Redesigning a two-helix minibinder against an LptE family protein

Our target is an LptE family protein from Bacteroidota, and the sequence shown may be only one domain of it. LptE proteins are known as partners of LptD in delivering lipopolysaccharide to the outer membrane.

Target sequence: MIKRKVAALLILLFALLSQNSCKVSYTFTGASIPPEAKTFSVELFQNLASIVNPTLANYITEELKNRFLTQTSLSPVQDFGDFAFSGQIVTYNIAPSAIQGNEIAAQNRLTISVKVKFVNAIDPKQSFDKTFTQYAVFDSNQNFAQVEQSLVQEIVEKLVDDIFNAAASNW

The site has two characters. One part is greasy: a target helix carrying I2, V6, L9, L10, L13, L16 and L17, with F80 in a loop nearby. The other part is polar and charged: K5 on that same helix, E43, D79, D82 and D123 in loops, K117 on a strand, and K125 on another helix.

The binder is a 64-residue minibinder, with a tyrosine-rich loop at its start followed by two helices.

Starting design: SYYYYYYSDEQLEEAFMRKLMLYMYNYFMQNGGKPLPPEDMEKMMETMMDMYEMYERRKEERNQ

Computed backbone of the complex, before any changes:
Amino acid sequence: MIKRKVAALLILLFALLSQNSCKVSYTFTGASIPPEAKTFSVELFQNLASIVNPTLANYITEELKNRFLTQTSLSPVQDFGDFAFSGQIVTYNIAPSAIQGNEIAAQNRLTISVKVKFVNAIDPKQSFDKTFTQYAVFDSNQNFAQVEQSLVQEIVEKLVDDIFNAAASNW
Amino acid sequence: SYYYYYYSDEQLEEAFMRKLMLYMYNYFMQNGGKPLPPEDMEKMMETMMDMYEMYERRKEERNQ
Repeated sequence: MIKRKVAALLILLFALLSQNSCKVSYTFTGASIPPEAKTFSVELFQNLASIVNPTLANYITEELKNRFLTQTSLSPVQDFGDFAFSGQIVTYNIAPSAIQGNEIAAQNRLTISVKVKFVNAIDPKQSFDKTFTQYAVFDSNQNFAQVEQSLVQEIVEKLVDDIFNAAASNW
Repeated sequence: SYYYYYYSDEQLEEAFMRKLMLYMYNYFMQNGGKPLPPEDMEKMMETMMDMYEMYERRKEERNQ
């Protein structure tokens, strides 16, 4: 039912666009979000890393939603927002960190990468499918299980900053 | 976290169709209303297929 409606609508829209030399007057005045954009949606992130904190996907998803709620006038919708996000956690690992050339105490770092697909229905050329990576360091003397939540909070804030700026900043 | 508005089956279909048409229309208009190069046509079609797959997935979740 809907597959035929979708196909028919696509064909009709293409035919109308091909026949009409329509001039659509629009102005992008340098605002980070086009004024025609009204809604956003963030799909629950998928968990593709082999070792992943079980709450991370929901936490990233909710923090990205909160950023758009507090920093834009866009209204949240469940699906098919004018700004639409989906993503996959692809890296969650701990490794030794070298911060400076002169080593005194060993540190570790937690690294999280997410592959984010952003679809901008108002300005489609601003859409992307891009990997964002962030990390946080902790002293090798600290028990990871005890500091994991604070490290994840720090990393997620940085990731959400990067994603938001890529989607909603000028250019 | 914020509370999402619940979509009915009709609202889900309308949201999907609206976005599909809007994305396709705006993509063509960004190209000056000209036929898209094959590479851009592929990207647009892939994105529209992803939207359709998401719509089908949401429909299945509601039947659960």

In the starting model, helix 1 of the binder supplies most of the contacts. Its F16 lies against the target's I2 and F80, its E13 forms a salt bridge with K5, and its Q30 hydrogen-bonds with D123. Helix 2 adds charged contacts, such as D50 with K117. Nothing here has been tested at the bench: the structures and every effect on binding are a model's predictions. Each trial changes the best design so far, which I call the template.

Trial 1 makes two replacements on helix 2, E46K and R58K. The new design is more likely to bind, by the model, and it becomes the template. In the old pose E46 has no lasting partner, while R58 forms salt bridges with the target's E43 and D79. K46 now sits near K117, a like charge, and K58 keeps only D79. Neither change looks helpful on paper, so the contacts don't explain the gain, and the two replacements can't be separated.

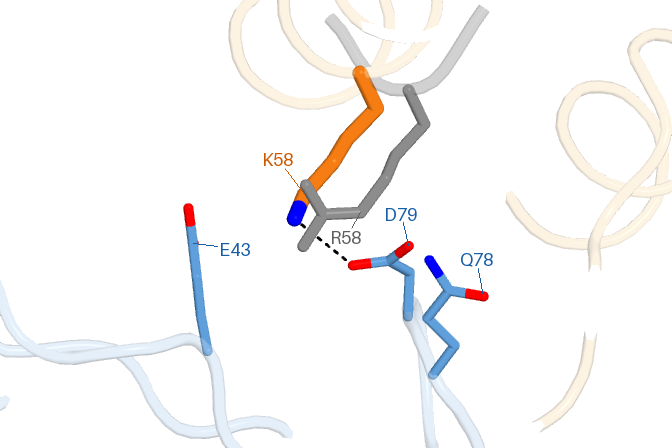
Close-up of R58K near the target's E43, Q78 and D79, with the old side chain in gray, the new one in orange and the target's residues in blue. Here and below, any dashes link polar atoms that lie close in one sampled model; the text counts only contacts that most of the models share.

Trial 2 makes two replacements on helix 1, K19I and L22W. By the model, this design is about as likely to bind as the template, which stays as it was. K19 lies against the target's F80, V119 and A121 and hydrogen-bonds to the backbone of G81 and V119. I19 keeps F80 and A121 but loses those bonds. W22 rests on I122 more firmly than L22 did. Perhaps the larger greasy surface roughly offsets the lost hydrogen bonds.

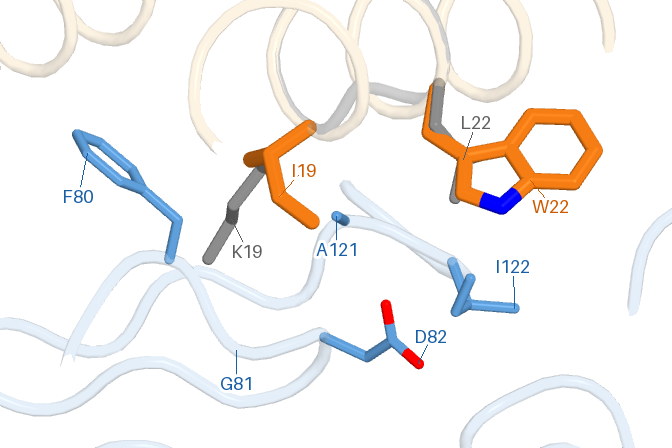
Close-up of K19I and L22W near the target's F80, G81, D82, A121 and I122, with the old binder laid onto the new pose.

Trial 3 combines A15I and Q30M on helix 1 with K58E on helix 2. The result is much less likely to bind, by the model, and the template is kept. The model finds no pose it trusts, so only the old contacts can guide us. A15 touches F80, Q30 hydrogen-bonds with D123 and the backbone of K125, and K58 pairs with D79. Methionine can't replace glutamine's side-chain hydrogen bonds, which may be part of the problem, but the three replacements are tangled together.

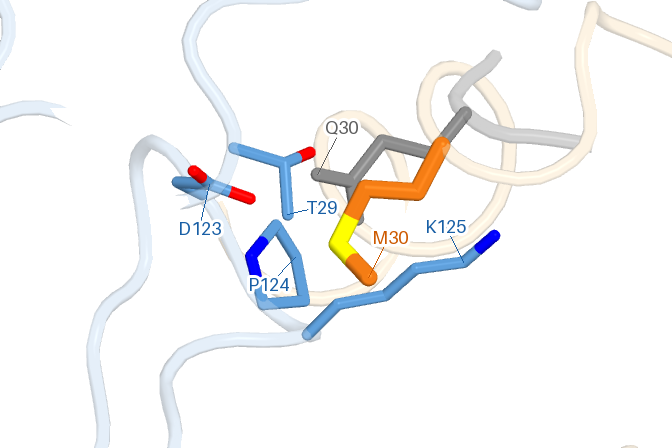
Close-up of Q30M near the target's T29, D123, P124 and K125, with the variant laid onto the earlier design's pose.

Trial 4 brings Y4P in the opening loop, K19A on helix 1 and E61Q on helix 2. This design is more likely to bind, by the model, and all three replacements carry forward. Residue 4 only grazes the target's Q78 before and after, and residue 61 has no lasting contact either way. A19 keeps F80 but gives up K19's hydrogen bonds and its packing on V119 and A121. Elsewhere, M54 picks up E43. The contacts alone don't account for the improvement.

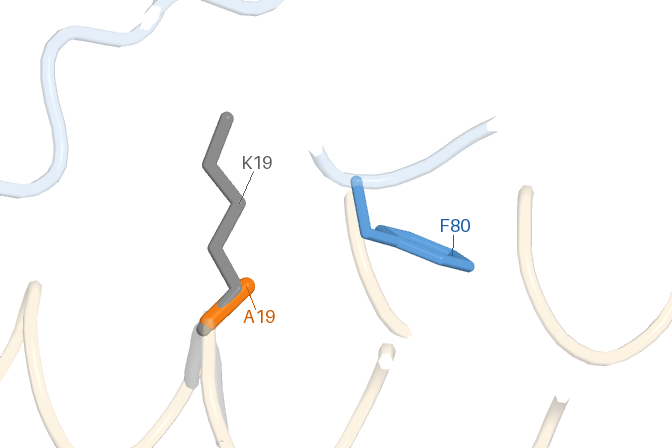
Close-up of K19A near the target's F80, with the old binder laid onto the new pose.

Trial 5 places E13R, L22P and Q30N together on helix 1. By the model it is much less likely to bind, and the template stands. The binder settles into a different pose. R13 loses E13's packing on I2 and its salt bridge with K5, P22 only brushes A121, and N30 no longer holds D123 and K125. The binder's R18 also loses D82. Proline tends to disrupt a helix, which may contribute here, though the other two replacements could matter as much.

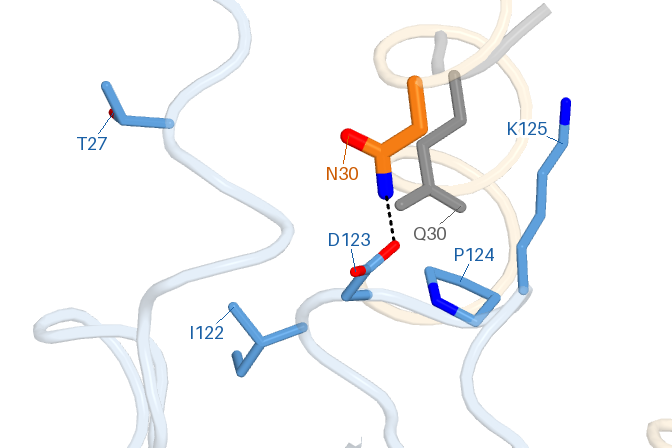
Close-up of Q30N near the target's T27, I122, D123, P124 and K125.

Trial 6 pairs Y27F on helix 1 with M51Q and K58R on helix 2. The design is less likely to bind, by the model, so the template is unchanged. F27 rests on P124 just as Y27 did, and residue 51 makes only light contact with F80 and V119 in both versions. The visible difference is at position 58: lysine pairs with both E43 and D79, while arginine here keeps only D79. Losing one of two charge pairs may explain some of the drop.

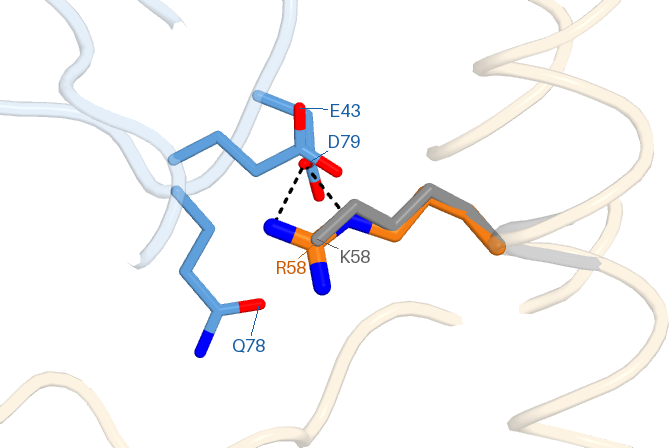
Close-up of K58R near the target's E43, Q78 and D79.

Trial 7 introduces R18A on helix 1, with M44L and K46R on helix 2. By the model, binding becomes much less likely, and the template holds. R18 forms a salt bridge with the target's D82, and alanine has no charge with which to do so. Position 44 has no lasting contact before or after, and R46 no longer sits close to K117. L12 and A15 also come away from F80. The lost charge pair is a plausible cause, but not an isolated one.

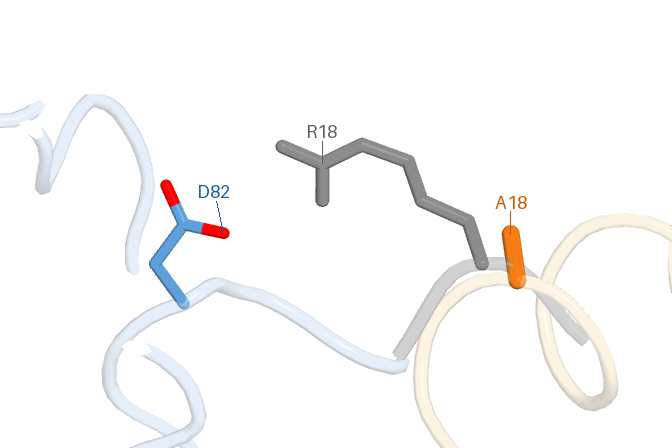
Close-up of R18A near the target's D82.

Trial 8 joins Y2N in the opening loop to E13Y and L20I on helix 1. It is much less likely to bind, by the model, and the template remains. No reliable pose emerges. In the template, Y2 has no lasting contact, L20 only skims L9, and E13 packs on I2 while pairing with K5. Tyrosine has no negative charge to offer K5, which may hurt, though the trial doesn't single out that replacement.

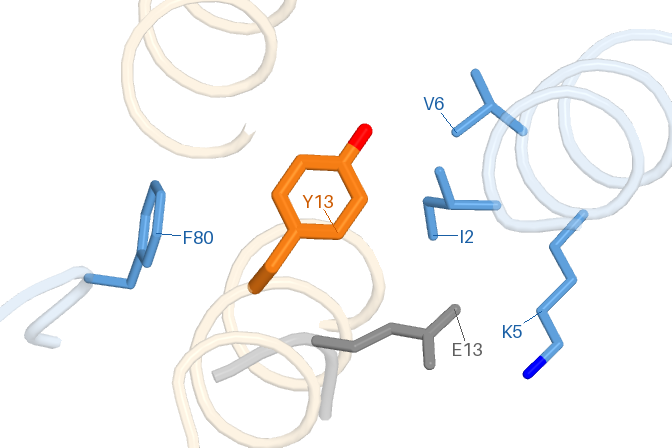
Close-up of E13Y near the target's I2, K5, V6 and F80, with the variant laid onto the earlier design's pose.

Trial 9 puts Y7E and S8T in the opening loop and A15I on helix 1. The design is more likely to bind, by the model, and becomes the new template. Residues 7 and 8 have no lasting contact in either version. I15 still lies against F80, now with a larger greasy side chain, which may help. The loop also engages Q78 more fully: P4 bonds to it backbone to backbone, Y5 packs on it, and Y6 reaches it through its own backbone. A15I also appears in trial 3, in different company, so its share of the credit is unsettled.

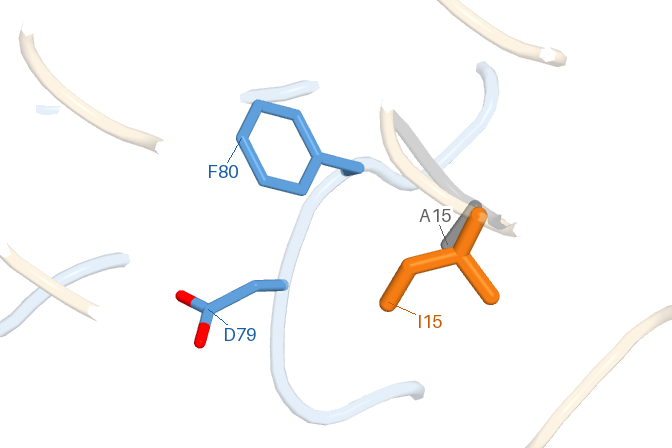
Close-up of A15I near the target's D79 and F80.

Trial 10 swaps in M21L and N31Y on helix 1 and Y55L on helix 2. By the model, its chance of binding is about the same, and the template stays. L21 lets go of L9, and L55 loses I2 and only lightly meets F80. Against that, Y31 gains packing and a hydrogen bond with K125, where N31 made only slight contact. The gains and losses may simply balance.

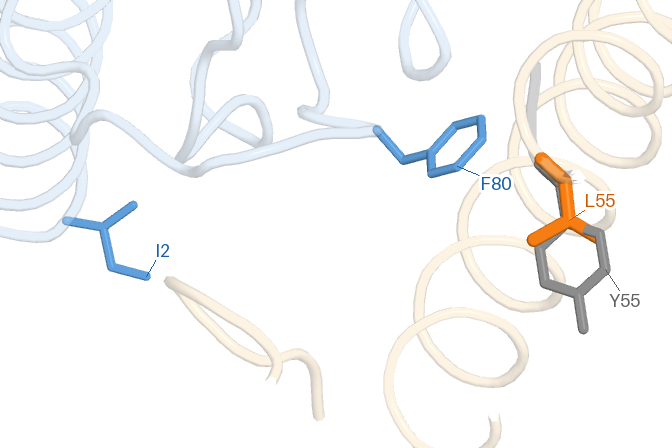
Close-up of Y55L near the target's I2 and F80.

Trial 11 applies E13D and L22F on helix 1 and M45P on helix 2. The outcome is a design much less likely to bind, by the model, so nothing carries over. F22 actually packs better on A121 and I122 than L22 did. Yet D13 makes no lasting contact with I2 or K5, P45 loses L10, and R18 loses D82. Aspartate keeps the negative charge but is shorter than glutamate, so it may fall short of K5. The proline in helix 2 is an equally live suspect.

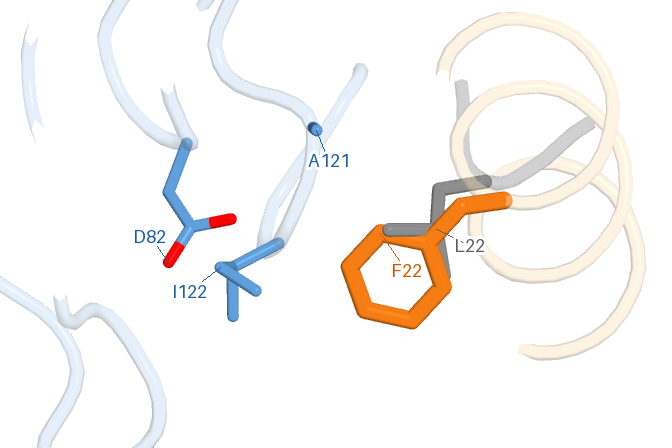
Close-up of L22F near the target's D82, A121 and I122.

Trial 12 sets F16H and L20F on helix 1 alongside M54F on helix 2. This version is much less likely to bind, by the model, and the template is retained. The model can't settle on a pose. Before the change, F16 lies on I2 and F80, L20 on L9, and M54 on D79 and F80. Histidine is smaller and more polar than phenylalanine, so it may suit the greasy patch around I2 less well.

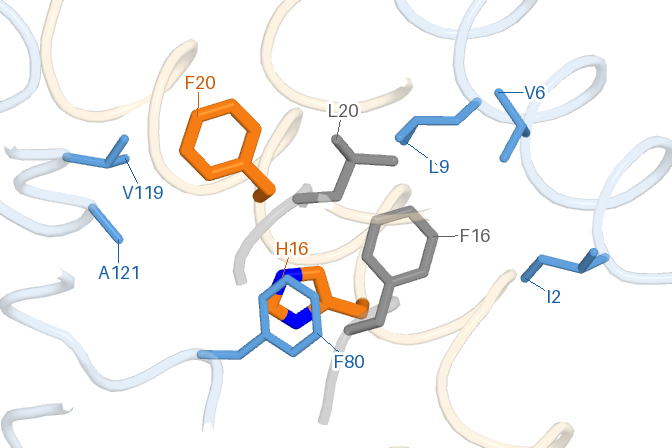
Close-up of F16H and L20F near the target's I2, V6, L9, F80, V119 and A121, with the variant laid onto the earlier design's pose.

Trial 13 gathers E13R, I15V and F16M on helix 1. By the model, it is much less likely to bind, and the template persists. V15 keeps F80, and M16 keeps F80 but loses I2. R13 has no lasting contact where E13 paired with K5. The pose moves, and P4 gives up its backbone bond with Q78. Arginine brings a positive charge toward the positive K5, a likely handicap, though F16M may add to it.

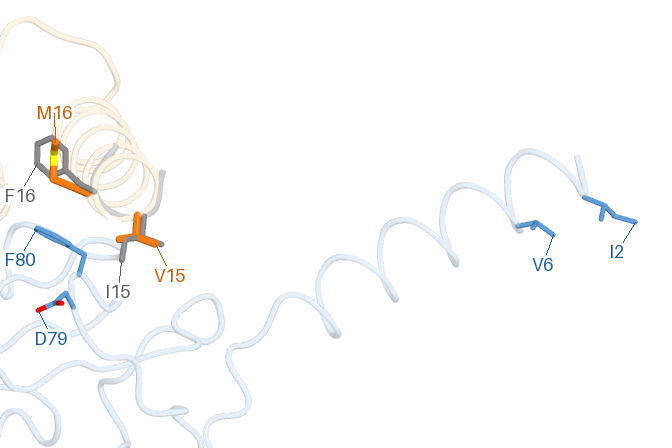
Close-up of F16M and I15V near the target's I2, V6, D79 and F80.

Trial 14 changes M29R on helix 1, plus M54K and K58E on helix 2. The design becomes much less likely to bind, by the model, and the template is kept. Again there is no dependable pose. M29 makes only faint contact with V24 and Y26, while M54 packs on D79 and F80, and K58 pairs with E43 and D79. A glutamate at 58 would face two negative residues, so repulsion is a reasonable suspicion.

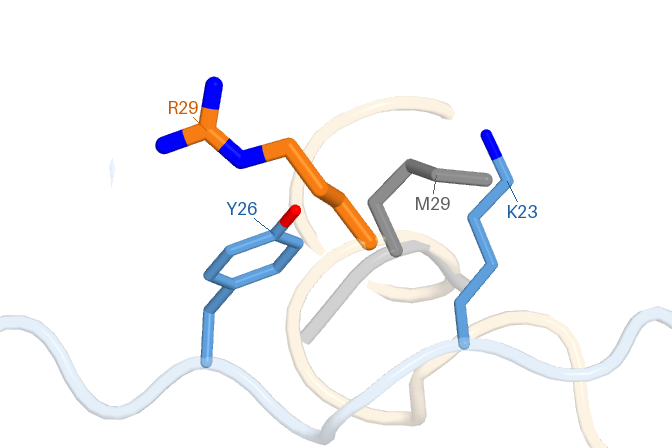
Close-up of M29R near the target's K23 and Y26, with the variant laid onto the earlier design's pose.

Trial 15 consists of F28E, near the end of helix 1, and G32P in the loop that follows. It is much less likely to bind, by the model, and the template stands. The predicted pose isn't trustworthy. F28 normally packs on the target's L16 and L17, and G32 lightly meets C22, V24 and S25. A charged glutamate is a poor match for two leucines, but the proline could also be to blame.

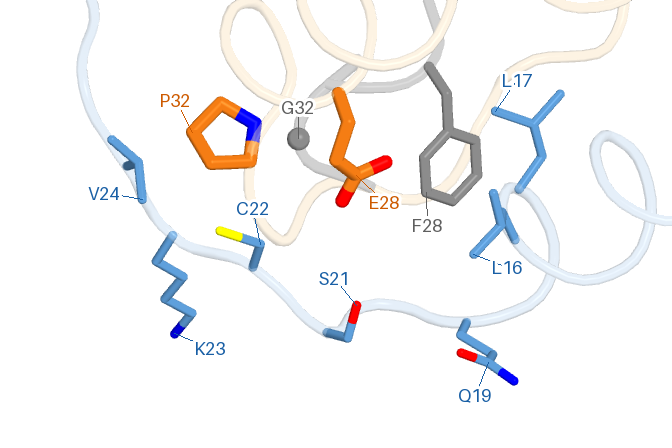
Close-up of G32P and F28E near the target's L16, L17, Q19, S21, C22, K23 and V24.

Trial 16 brings together E13D and F16E on helix 1 and T47Y on helix 2. By the model, the chance of binding falls a long way, and the template is unchanged. With no pose to rely on, we look back: E13 pairs with K5, F16 covers I2 and F80, and T47 packs on V119. Placing a charge at 16, against greasy neighbors, may be costly. The other two replacements remain possible contributors.

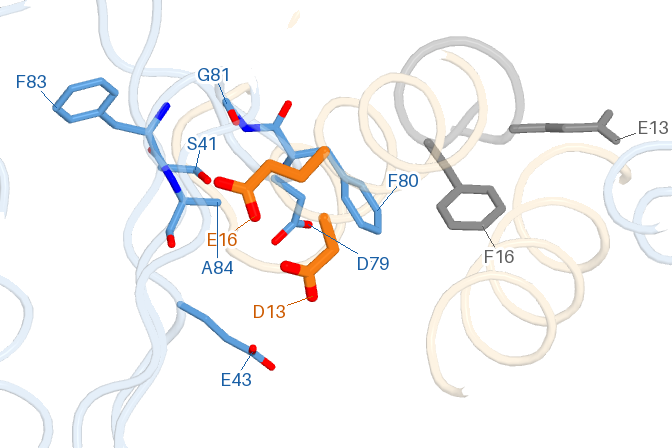
Close-up of F16E and E13D near the target's S41, E43, D79, F80, G81, F83 and A84, with the variant laid onto the earlier design's pose.

Trial 17 uses I15Y and F28I on helix 1 and G33L in the loop between the helices. The design is less likely to bind, by the model, and the template stays. Y15 only touches D79 and F80 in passing, where I15 packed on F80. I28 loses L16 and L17, and residue 33 has no lasting contact in either version. The binder shifts, and P4's backbone bond with Q78 disappears. Tyrosine may be too bulky for position 15, but F28I clouds the picture.

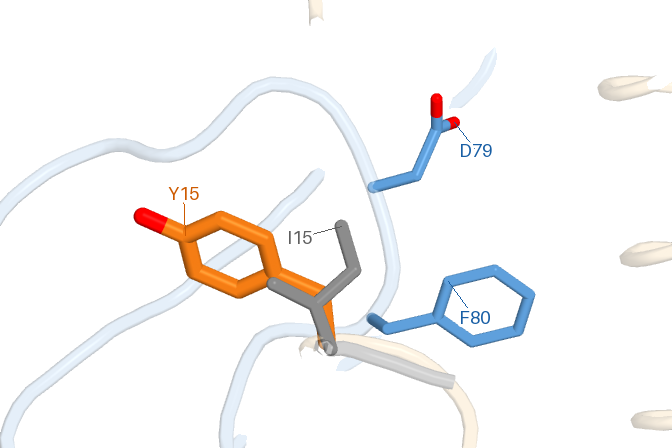
Close-up of I15Y near the target's D79 and F80.

Trial 18 contains M17L and L20A on helix 1 and K58R on helix 2. It is less likely to bind, by the model, and the template is retained. L17 loses I2 and K5, and A20 loses L9. R58, by contrast, keeps both E43 and D79, so lost charge pairs at 58 can't explain this result. Alanine is much smaller than leucine, and that may leave L9 poorly covered.

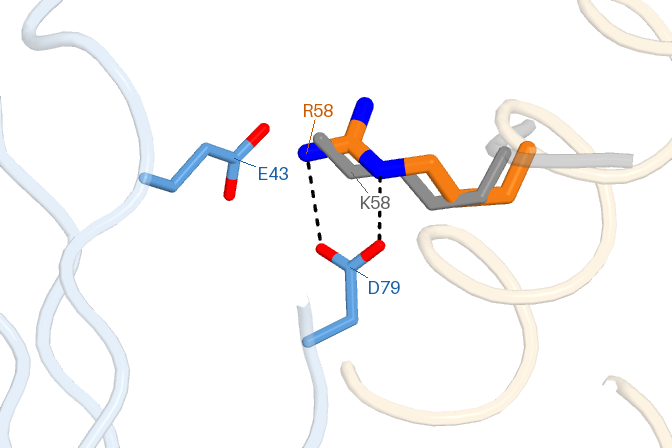
Close-up of K58R near the target's E43 and D79.

The overall best is therefore the template set in trial 9. It carries E46K, R58K, Y4P, K19A, E61Q, Y7E, S8T and A15I, and by the model it is much more likely to bind than the starting design.

Final design: SYYPYYETDEQLEEIFMRALMLYMYNYFMQNGGKPLPPEDMEKMMKTMMDMYEMYERKKEQRNQ

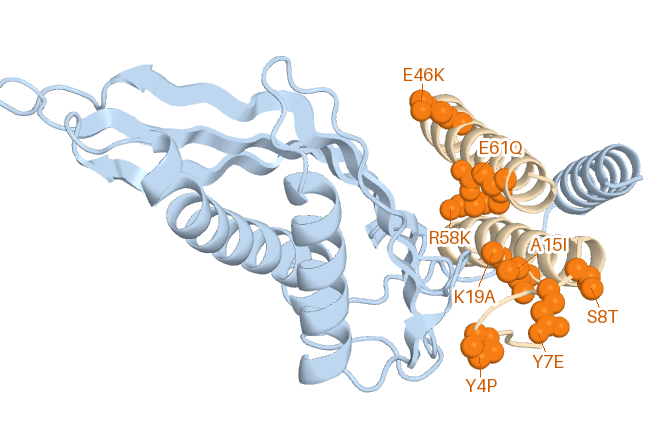
The whole final complex, with the target in pale blue, the binder in pale orange, and the side chains that differ from the start as orange spheres.

So what does this target want from a binder? The predictions favor a first helix that is greasy along one face and carefully charged at its edges. At position 16 they favor phenylalanine, against I2 and F80; histidine, methionine and glutamate all appear in much weaker designs. At 13 they favor glutamate, paired with K5. Arginine, tyrosine and even the shorter aspartate all fare badly there, though always in company. Positions 20 and 28 seem to want leucine and phenylalanine, facing L9 and the L16 and L17 pair.

Beside F80, the favored choices are isoleucine at 15 and small alanine at 19, both from mixed trials. At the polar edges, the predictions favor R18 for D82, Q30 for D123 and K125, and lysine at 58 near E43 and D79. Arginine at 58 appears only in weaker designs after trial 1, for reasons the contacts don't settle, and glutamate there only in much weaker ones. D50, paired with K117, is never varied, so its value is untested even by the model.

What to avoid, as far as these predictions go, is a charge set against the greasy patch, a charge facing its own kind at 13 or 58, and proline within the helices. Proline is accepted at position 4, in the opening loop. Most of these lessons come from replacements made together, so each is best treated as a lead to test one change at a time.